Designing a minibinder against Arabidopsis phospholipase C 4

The target is the PI-PLC X-box domain of phosphoinositide phospholipase C 4 from Arabidopsis thaliana.

Target sequence: QNMDAPLSHYFIFTGHNSYLTGNQLSSNCSELPIADALRRGVRVVELDLWPRGTDDVCVKHGRTLTKEVKLGKCLESIKANAFAISKYPVIITLEDHLTPKLQFKVAKMITQTFGDMLYYHDSQGCQEFPSPEELKEKILISTK

Starting binder: QRVEVKAFMILPPLYVIEVTLEREKEIFVMSLLFWEEGDKLKQLGVQPSDNFSEEDIEAIKEAIKKEMGVKEVEINRYQ

Structure prediction before any mutation:
């Protein structure tokens, strides 16, 4: 069990390995741009995060030879499209292959991009879990 | 056709369910968001693909029922 996955210091940890099947494993709507998927009503987006040089982060489709996209462009696309046709929450699942420096950078980029669209569950134990109304138009970040 | 599912609890009662559907030589992977109420899972949003027949959807529902131990699963089709 991976209790210390690096991005889990900043976001919800779900602790699951999605690469171990007898079939090819791909993210939801892997053949569609993120914008199109969100505008069709898809509510879960998986981002496979990899270093790009020493100071930047890109998104790759698993370990295939698909085109790399800079993380910032992915996040802005999600922001622009998440609630265009649906008010239901969007879950962004992160698969983290980053150094600690880049993990901090990603957490900062996500916070700056989404602002108050982000839902933070109060881990101090004083708050009950949210109602569906409290999650409307919120983005939740989950790490694997 | 074959369907495999894996469930990930985000926050009770909110779940992401990863579905792998294999038919012929095609493999489709999708992640669906659900809200659990009693013995029922209600999908939030719509399912992501035009490519699924009614038989595919029913197979997915049955796999989810088994994995989650629920009696009813609602999946919303793309409009």
């Amino acid at each position: 069990q991976n209790m210390d996955a690096p991005l889990s210091h900043y976001f919800i940890f779900t602790g699951h390995n999605s690469y171990l099947t007898g079939n090819q494993l791909s993210s939801n709507c892997s053949e569609l741009p993120i914008a199109d998927a969100l505008r069709r009503g898809v509510r879960v987006v998986e981002l496979d995060l990899w270093p790009r040089g020493t100071d930047d982060v890109c998104v790759k489709h698993g370990r295939t030879l698909t085109k790399e996209v800079k993380l910032g462009k992915c996040l802005e696309s999600i922001k622009a499209n998440a609630f265009a046709i649906s008010k239901y929450p969007v879950i962004i699942t992160l698969e983290d292959h980053l150094t600690p420096k880049l993990q901090f950078k990603v957490a900062k980029m996500i916070t700056q991009t989404f602002g108050d669209m982000l839902y933070y569950h109060d881990s101090q134990g004083c708050q009950e879990f949210p109602s569906p109304e409290e999650l409307k138009e919120k983005i939740l970040i989950s790490t694997k | 056709q074959r369907v495999e599912v894996k469930a990930f609890m985000i926050l009770p009662p909110l779940y992401v369910i990863e579905v792998t559907l294999e038919r012929e030589k095609e493999i489709f992977v999708m992640s669906l968001l659900f809200w659990e109420e009693g013995d029922k899972l209600k999908q939030l949003g719509v399912q992501p693909s035009d490519n699924f027949s009614e038989e595919d959807i029913e197979a997915i529902k049955e796999a989810i029922k088994k994995e989650m131990g629920v009696k009813e699963v609602e999946i919303n089709r793309y409009q």

Nothing here is measured in an assay; every structure and every effect on binding is a model's prediction.

Problem 1. The starting binder, our first template, receives L14V+L32I+P48D. All three old residues only graze the target, P48 at target N28, R40 and V42. Is predicted binding improved or set back?

Solution. Set back, so the template stays. Binder D48 forms a salt bridge with target R40, but the pose shifts and binder Y78 leaves that arginine. The new pairing may come at the expense of existing packing.

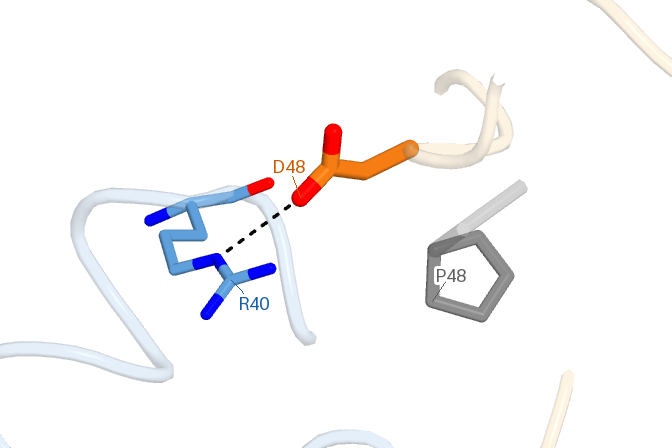
Binder P48D beside target R40, with the old binder laid onto the new pose, the old side chain gray, the new one orange and the target blue. Dashes in these pictures mark polar contacts in a single prediction; a bond that most other predictions lack is treated as absent in the text.

Problem 2. Binder S31, on the third strand, rests against target V44. Should S31W be considered a predicted gain of binding?

Solution. No, it is predicted to lose binding. The tryptophan reaches target S26, V44 and E46, but binder V16 comes off target V44 and binder L33 off target P89. The bulky ring probably disturbs its neighbours' fit.

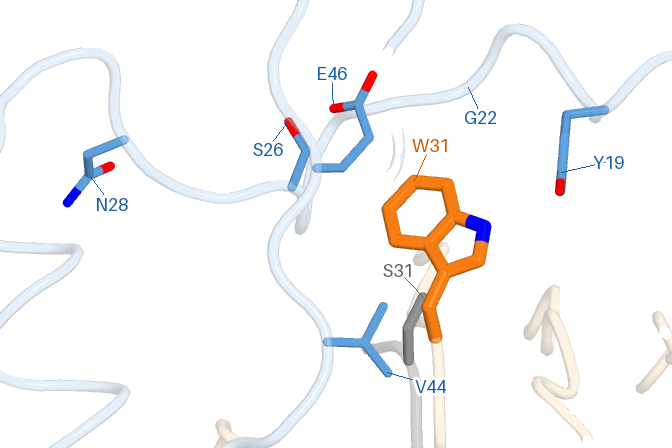
Binder S31W with target S26, V44 and E46.

Problem 3. Consider M9R+V29T+Q47V. Binder M9 brushes target T14, binder V29 skims the target loop around Q24, and binder Q47 has no stable partner. Would you expect a gain or a loss?

Solution. A predicted gain, and this becomes the template. Binder T29 settles against target Q24, while the other two positions add no contacts. A hydroxyl plausibly suits this polar loop, though this round cannot separate the three mutations.

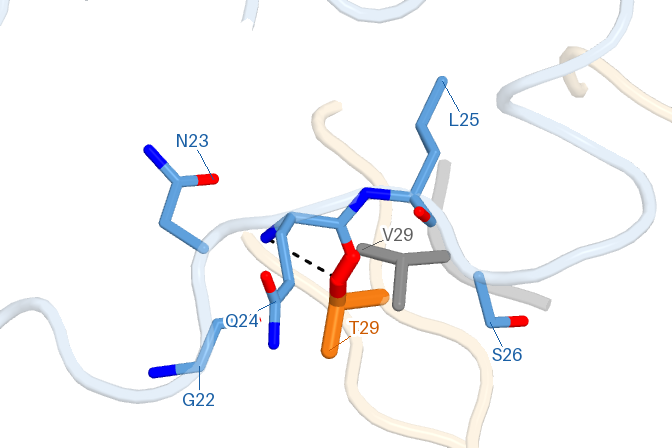
Binder V29T beside the target loop from G22 to S26.

Problem 4. Binder P12 lies against target F129, T29 against target Q24, and P48 lightly against target C29 and V42. Is P12I+T29Q+P48I a modelled improvement or a regression?

Solution. A regression. Binder I12 keeps its partner, Q29 hydrogen-bonds to the target backbone at N23 and L25, and I48 meets target R40 and V42. These added contacts do not explain the loss.

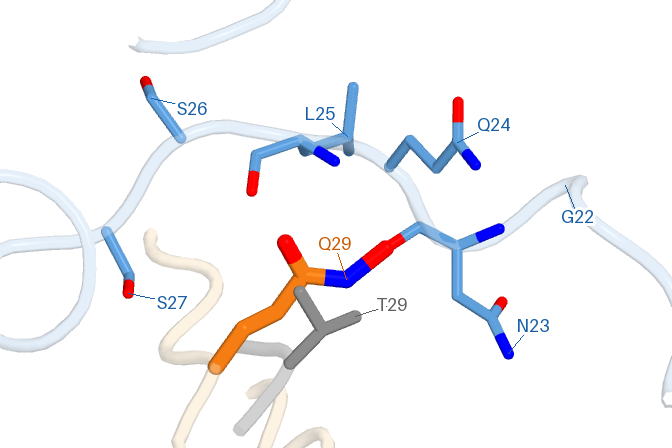
Binder T29Q beside target residues G22 to S27.

Problem 5. Binder L11, on the first strand, nestles against target Y119 and P130. Is L11P expected to gain binding?

Solution. No, predicted binding falls. The pose shifts, the proline meets target F13 instead, and binder L44 leaves target P89. Proline lacks both leucine's reach and a backbone NH, so it likely fits this strand poorly.

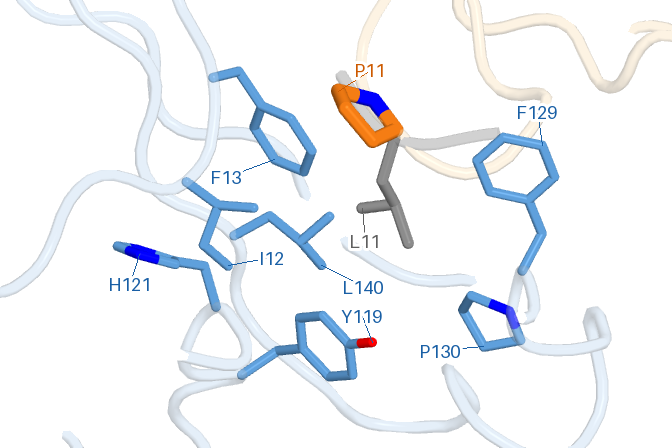
Binder L11P with target F13, Y119 and P130.

Problem 6. T29V restores the original valine where binder T29 touches target Q24. Is that a gain or a loss, in your view?

Solution. Probably a loss in predicted binding. The valine moves to target L20, and in the shifted pose binder V46 loses its backbone hydrogen bond with target G41. Since valine and threonine are similar in shape, this suggests that the hydroxyl contributes to the gain in round 3.

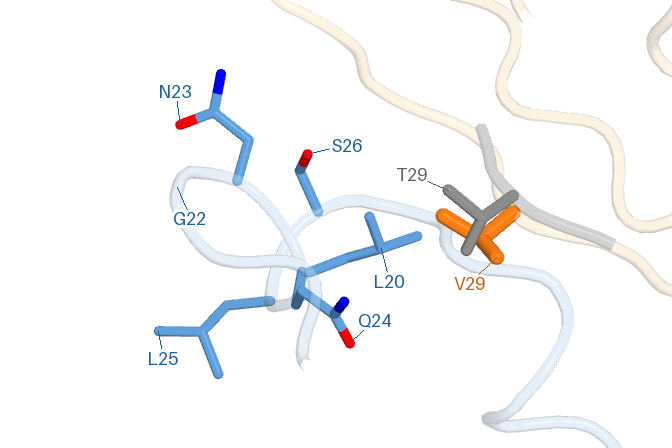
Binder T29V with target L20 and Q24.

Problem 7. Take W35L+V46S+Y78L. Binder W35 covers target S131 and P132, V46 meets target G41 and V42, and Y78 leans on target R40. Does computed binding improve or regress?

Solution. It regresses. Binder L35 holds only target P132, S46 keeps the backbone bond to target G41 but trades packing for a hydrogen bond, and L78 stays on target R40. Smaller side chains may bury less surface, though no single one can be blamed.

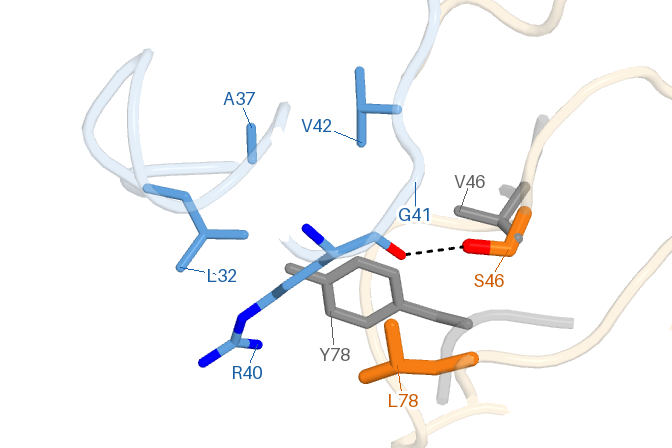
Binder V46S+Y78L with target R40, G41 and V42.

Problem 8. Binder G45 sits in a loop, just brushing target G41, R43 and Y88. Should G45N count as a predicted gain?

Solution. No, it is a large predicted loss, and the binder can no longer be placed reliably. Glycine may be needed for a tight fit, or for a backbone bend that positions binder L44 and V46.

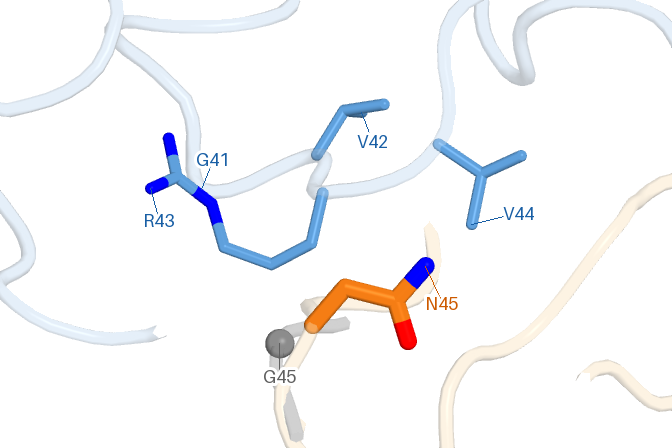
Binder G45N with target residues G41 to V44.

Problem 9. Binder F8 touches target T14, P13 touches target P130, and T29 touches target Q24. Would you call F8S+P13W+T29N a gain or a loss?

Solution. A predicted wash, so the template stays. Binder S8 bonds to the target G15 backbone and W13 spreads over target E128 and P130, while N29 only skims its loop. Binder E18 loses its salt bridge to target K144, so gains and losses may cancel.

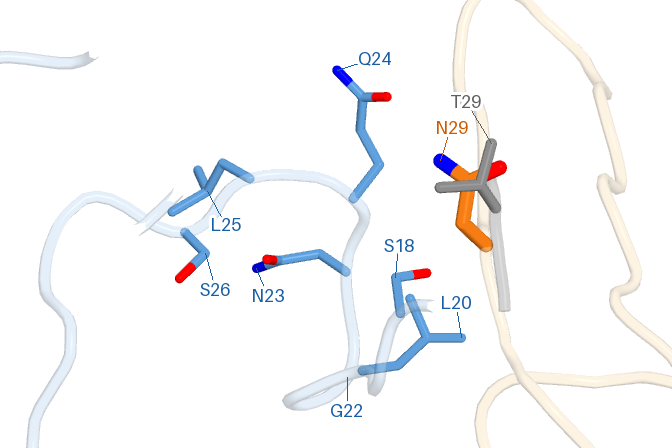
Binder T29N with target S18, L20 and Q24.

Problem 10. T20Q+E26L+N51H alters three binder residues with no lasting hold on the target. Is it an improvement or a regression?

Solution. Neither; predicted binding is on par. Binder Q20 reaches target L20 and hydrogen-bonds to target T21, while the other two make little or no contact. Such bonds may only repay the cost of displacing water.

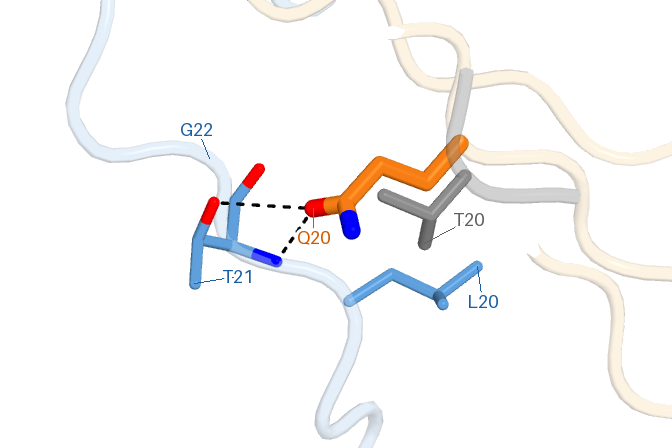
Binder T20Q with target L20, T21 and G22.

Problem 11. Binder F8, on the first strand, rests on target T14. Does F8W gain binding in the prediction?

Solution. No, it probably loses some. The tryptophan spans target T14 to N17 and bonds to the target G15 backbone, but the binder gives up contacts at target I91, P89 and K144. Accommodating the larger ring may loosen the fit elsewhere.

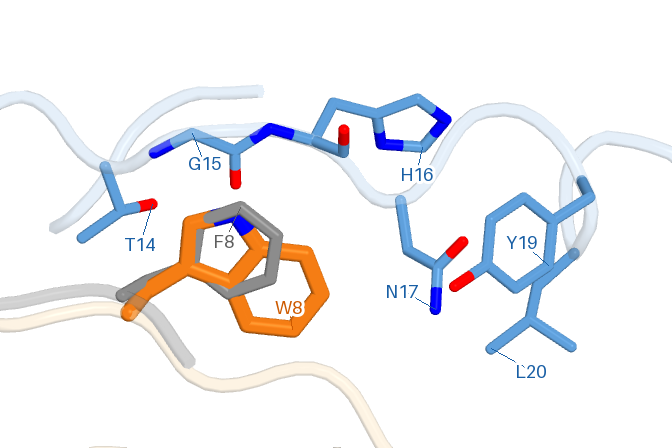
Binder F8W with target residues T14 to N17.

Problem 12. Binder E18, on the second strand, forms a salt bridge with target K144. Do you expect a gain or a loss from E18N?

Solution. The prediction leans toward a loss. The shorter, neutral asparagine merely grazes target H16, and the pose shifts. The missing charge pair may matter, although round 9 loses it at no net cost.

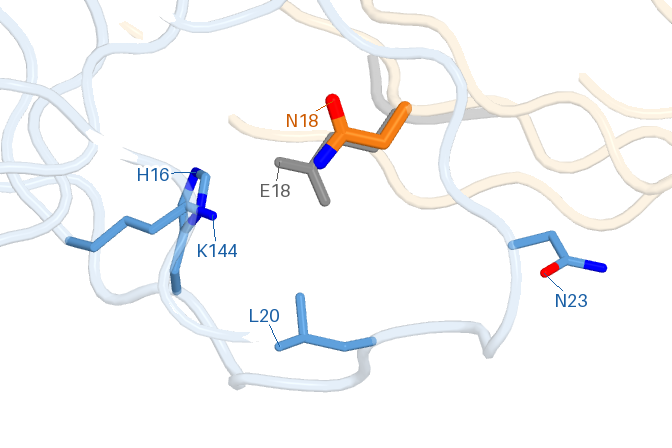
Binder E18N with target H16 and K144.

Problem 13. Binder S31 sits on target V44, and W35 on target S131 and P132. Is S31E+W35L a computed improvement or a regression?

Solution. A regression. Binder E31 bonds to target T93 and K144 but approaches the like charge of target E46, while binder L35 loses target S131. Crowding at binder position 31, here with added repulsion, may be responsible, as may the loss of the tryptophan.

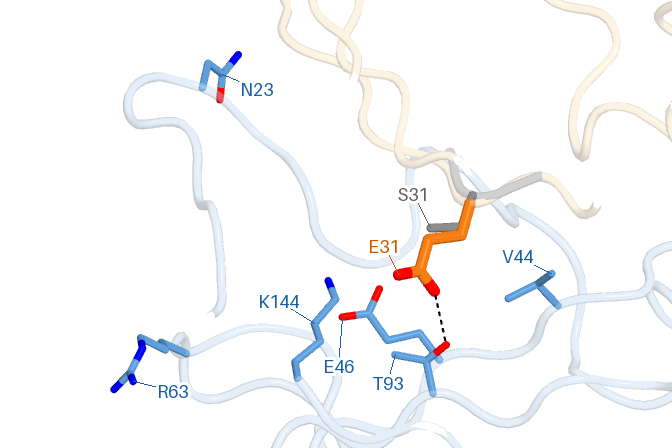
Binder S31E with target V44, E46, T93 and K144.

Problem 14. Binder F8 contacts target T14, and binder V46 contacts target G41 and V42. Should F8R+V46Y be considered a gain?

Solution. No, predicted binding is neutral. Binder R8 hydrogen-bonds to target T14, T93 and S142, while Y46 keeps the backbone bond with target G41. Lost packing at target V42 and P89 may offset the new bonds.

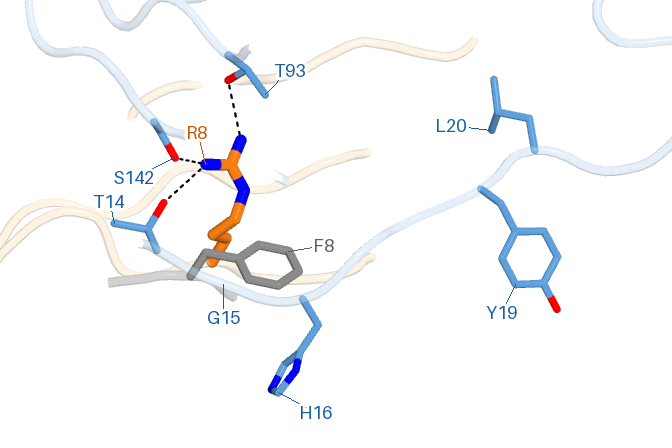
Binder F8R with target T14, G15, T93 and S142.

Problem 15. Binder E18 pairs with target K144, while binder F28 and S49 have no regular partners. Is E18F+F28Y+S49T a gain or a loss?

Solution. Neither, by the prediction. Binder F18 lies against target Y19 and L20, Y28 reaches target N28 and C29, and T49 meets target C29 and R40. New packing plausibly compensates for the salt bridge.

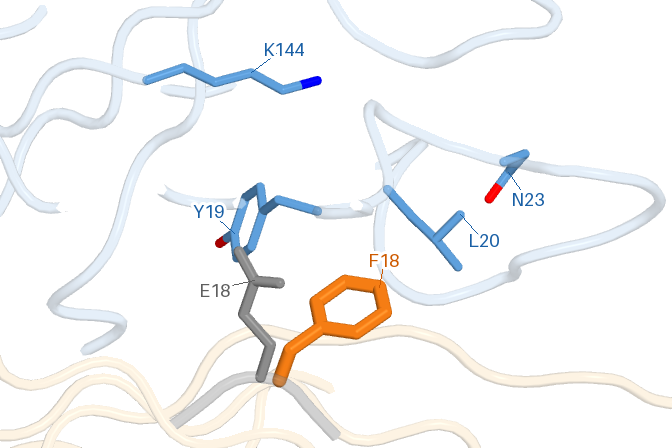
Binder E18F with target Y19, L20 and K144.

Problem 16. Binder Y78, near the chain's end, leans on target R40. Is Y78E an improvement or a regression over the template?

Solution. A predicted improvement, and it is carried forward. Binder E78 forms a salt bridge with target R40. As the only mutation, it earns the credit, probably because a carboxylate complements the arginine's charge better than an aromatic ring does.

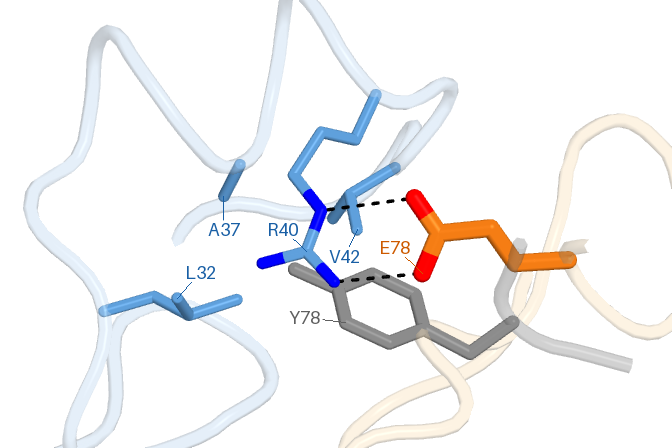
Binder Y78E with target A37, R40 and V42.

Problem 17. Binder T29 now hydrogen-bonds to target Q24, and binder M30 brushes target N28 and C29. Does T29S+M30Q gain predicted binding?

Solution. Yes, slightly, and it becomes the template. Binder S29 only grazes target S26 and C29, and Q30 grazes target V42. Serine preserves a small polar side chain, but the contacts do not explain the gain.

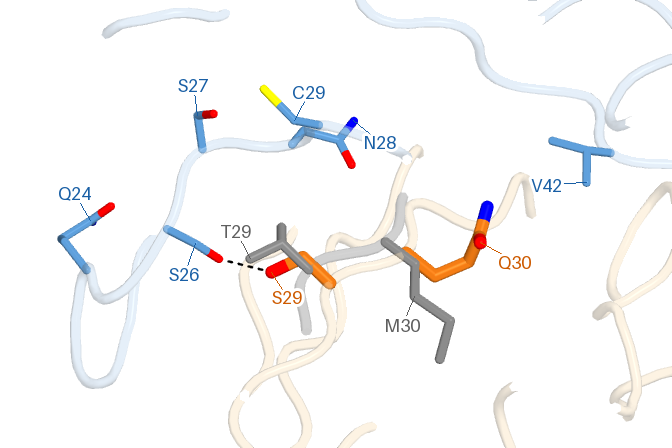
Binder T29S+M30Q with target Q24, S26, C29 and V42.

Problem 18. Binder R9 skims target T14, P12 rests on target F129, and the binder's helical E67 has no stable contact. Would you expect R9K+P12Y+E67K to be a gain or a loss?

Solution. A predicted wash, so it is set aside. Binder Y12 keeps target F129, and the lysines make little or no contact. Either ring seems able to serve against that phenylalanine.

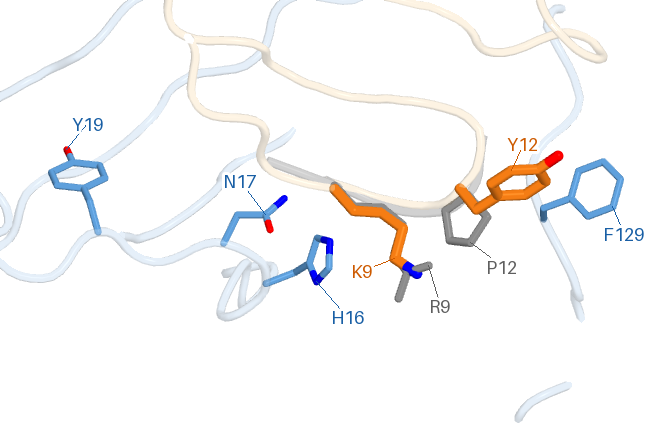
Binder P12Y+R9K with target H16, N17, Y19 and F129.

Problem 19. Binder P13 lightly touches target F129 and P130, while binder V46 lies against target G41 and bonds to its backbone. Does P13G+V46E improve or worsen modelled binding?

Solution. Neither; it performs on par, and the template stays. Binder G13 loses touch with the target, but E46 retains the bond to target G41. That bond joins two backbones, which likely explains why it survives such different side chains.

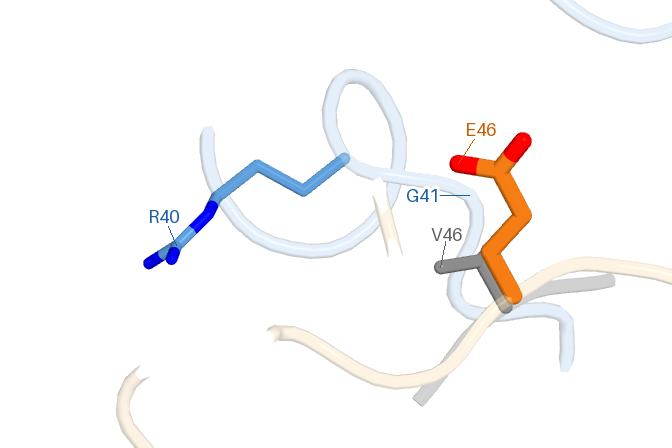
Binder V46E with target R40 and G41.

The best design is the template from round 17, which carries M9R+V29S+M30Q+Q47V+Y78E relative to the start. It is predicted to bind far better than the starting binder, with a confidently modelled interface.

Final binder: QRVEVKAFRILPPLYVIEVTLEREKEIFSQSLLFWEEGDKLKQLGVVPSDNFSEEDIEAIKEAIKKEMGVKEVEINREQ

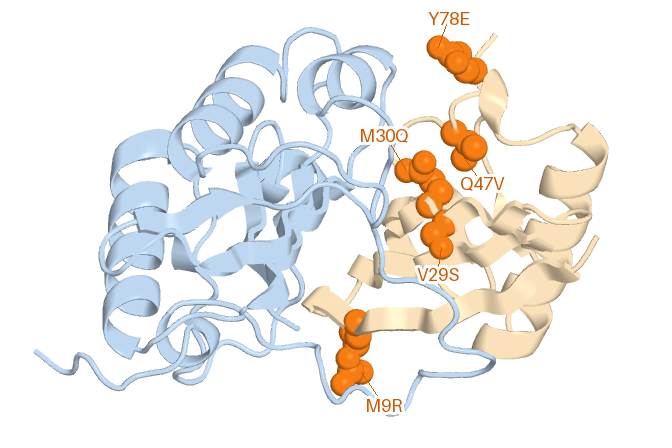
The final complex, with the target pale blue, the binder pale orange and side chains that differ from the start as orange spheres.

The predictions favor a binder with a largely hydrophobic strand face. Binder V16 and L33 cover the target patch of V44, P89 and I91, with binder L44 alongside on target Y88 and P89. Binder L11, P12 and W35 hold the target stretch from F129 to L135. The binder's loop does best with glycine at 45, while position 46 bonds to target G41 through its backbone and accepts varied side chains.

Around that face, the predictions favor glutamate at binder position 78, joining binder D50 against target R40, along with a small polar residue at 29 and a small one at 31. They argue against proline at binder position 11, bulk at 31, and probably tryptophan at 8 or asparagine at 18. Binder W35 and P48 seem worth keeping, though they are only ever replaced alongside other mutations. Extra contacts are worth little if they displace the packing already there.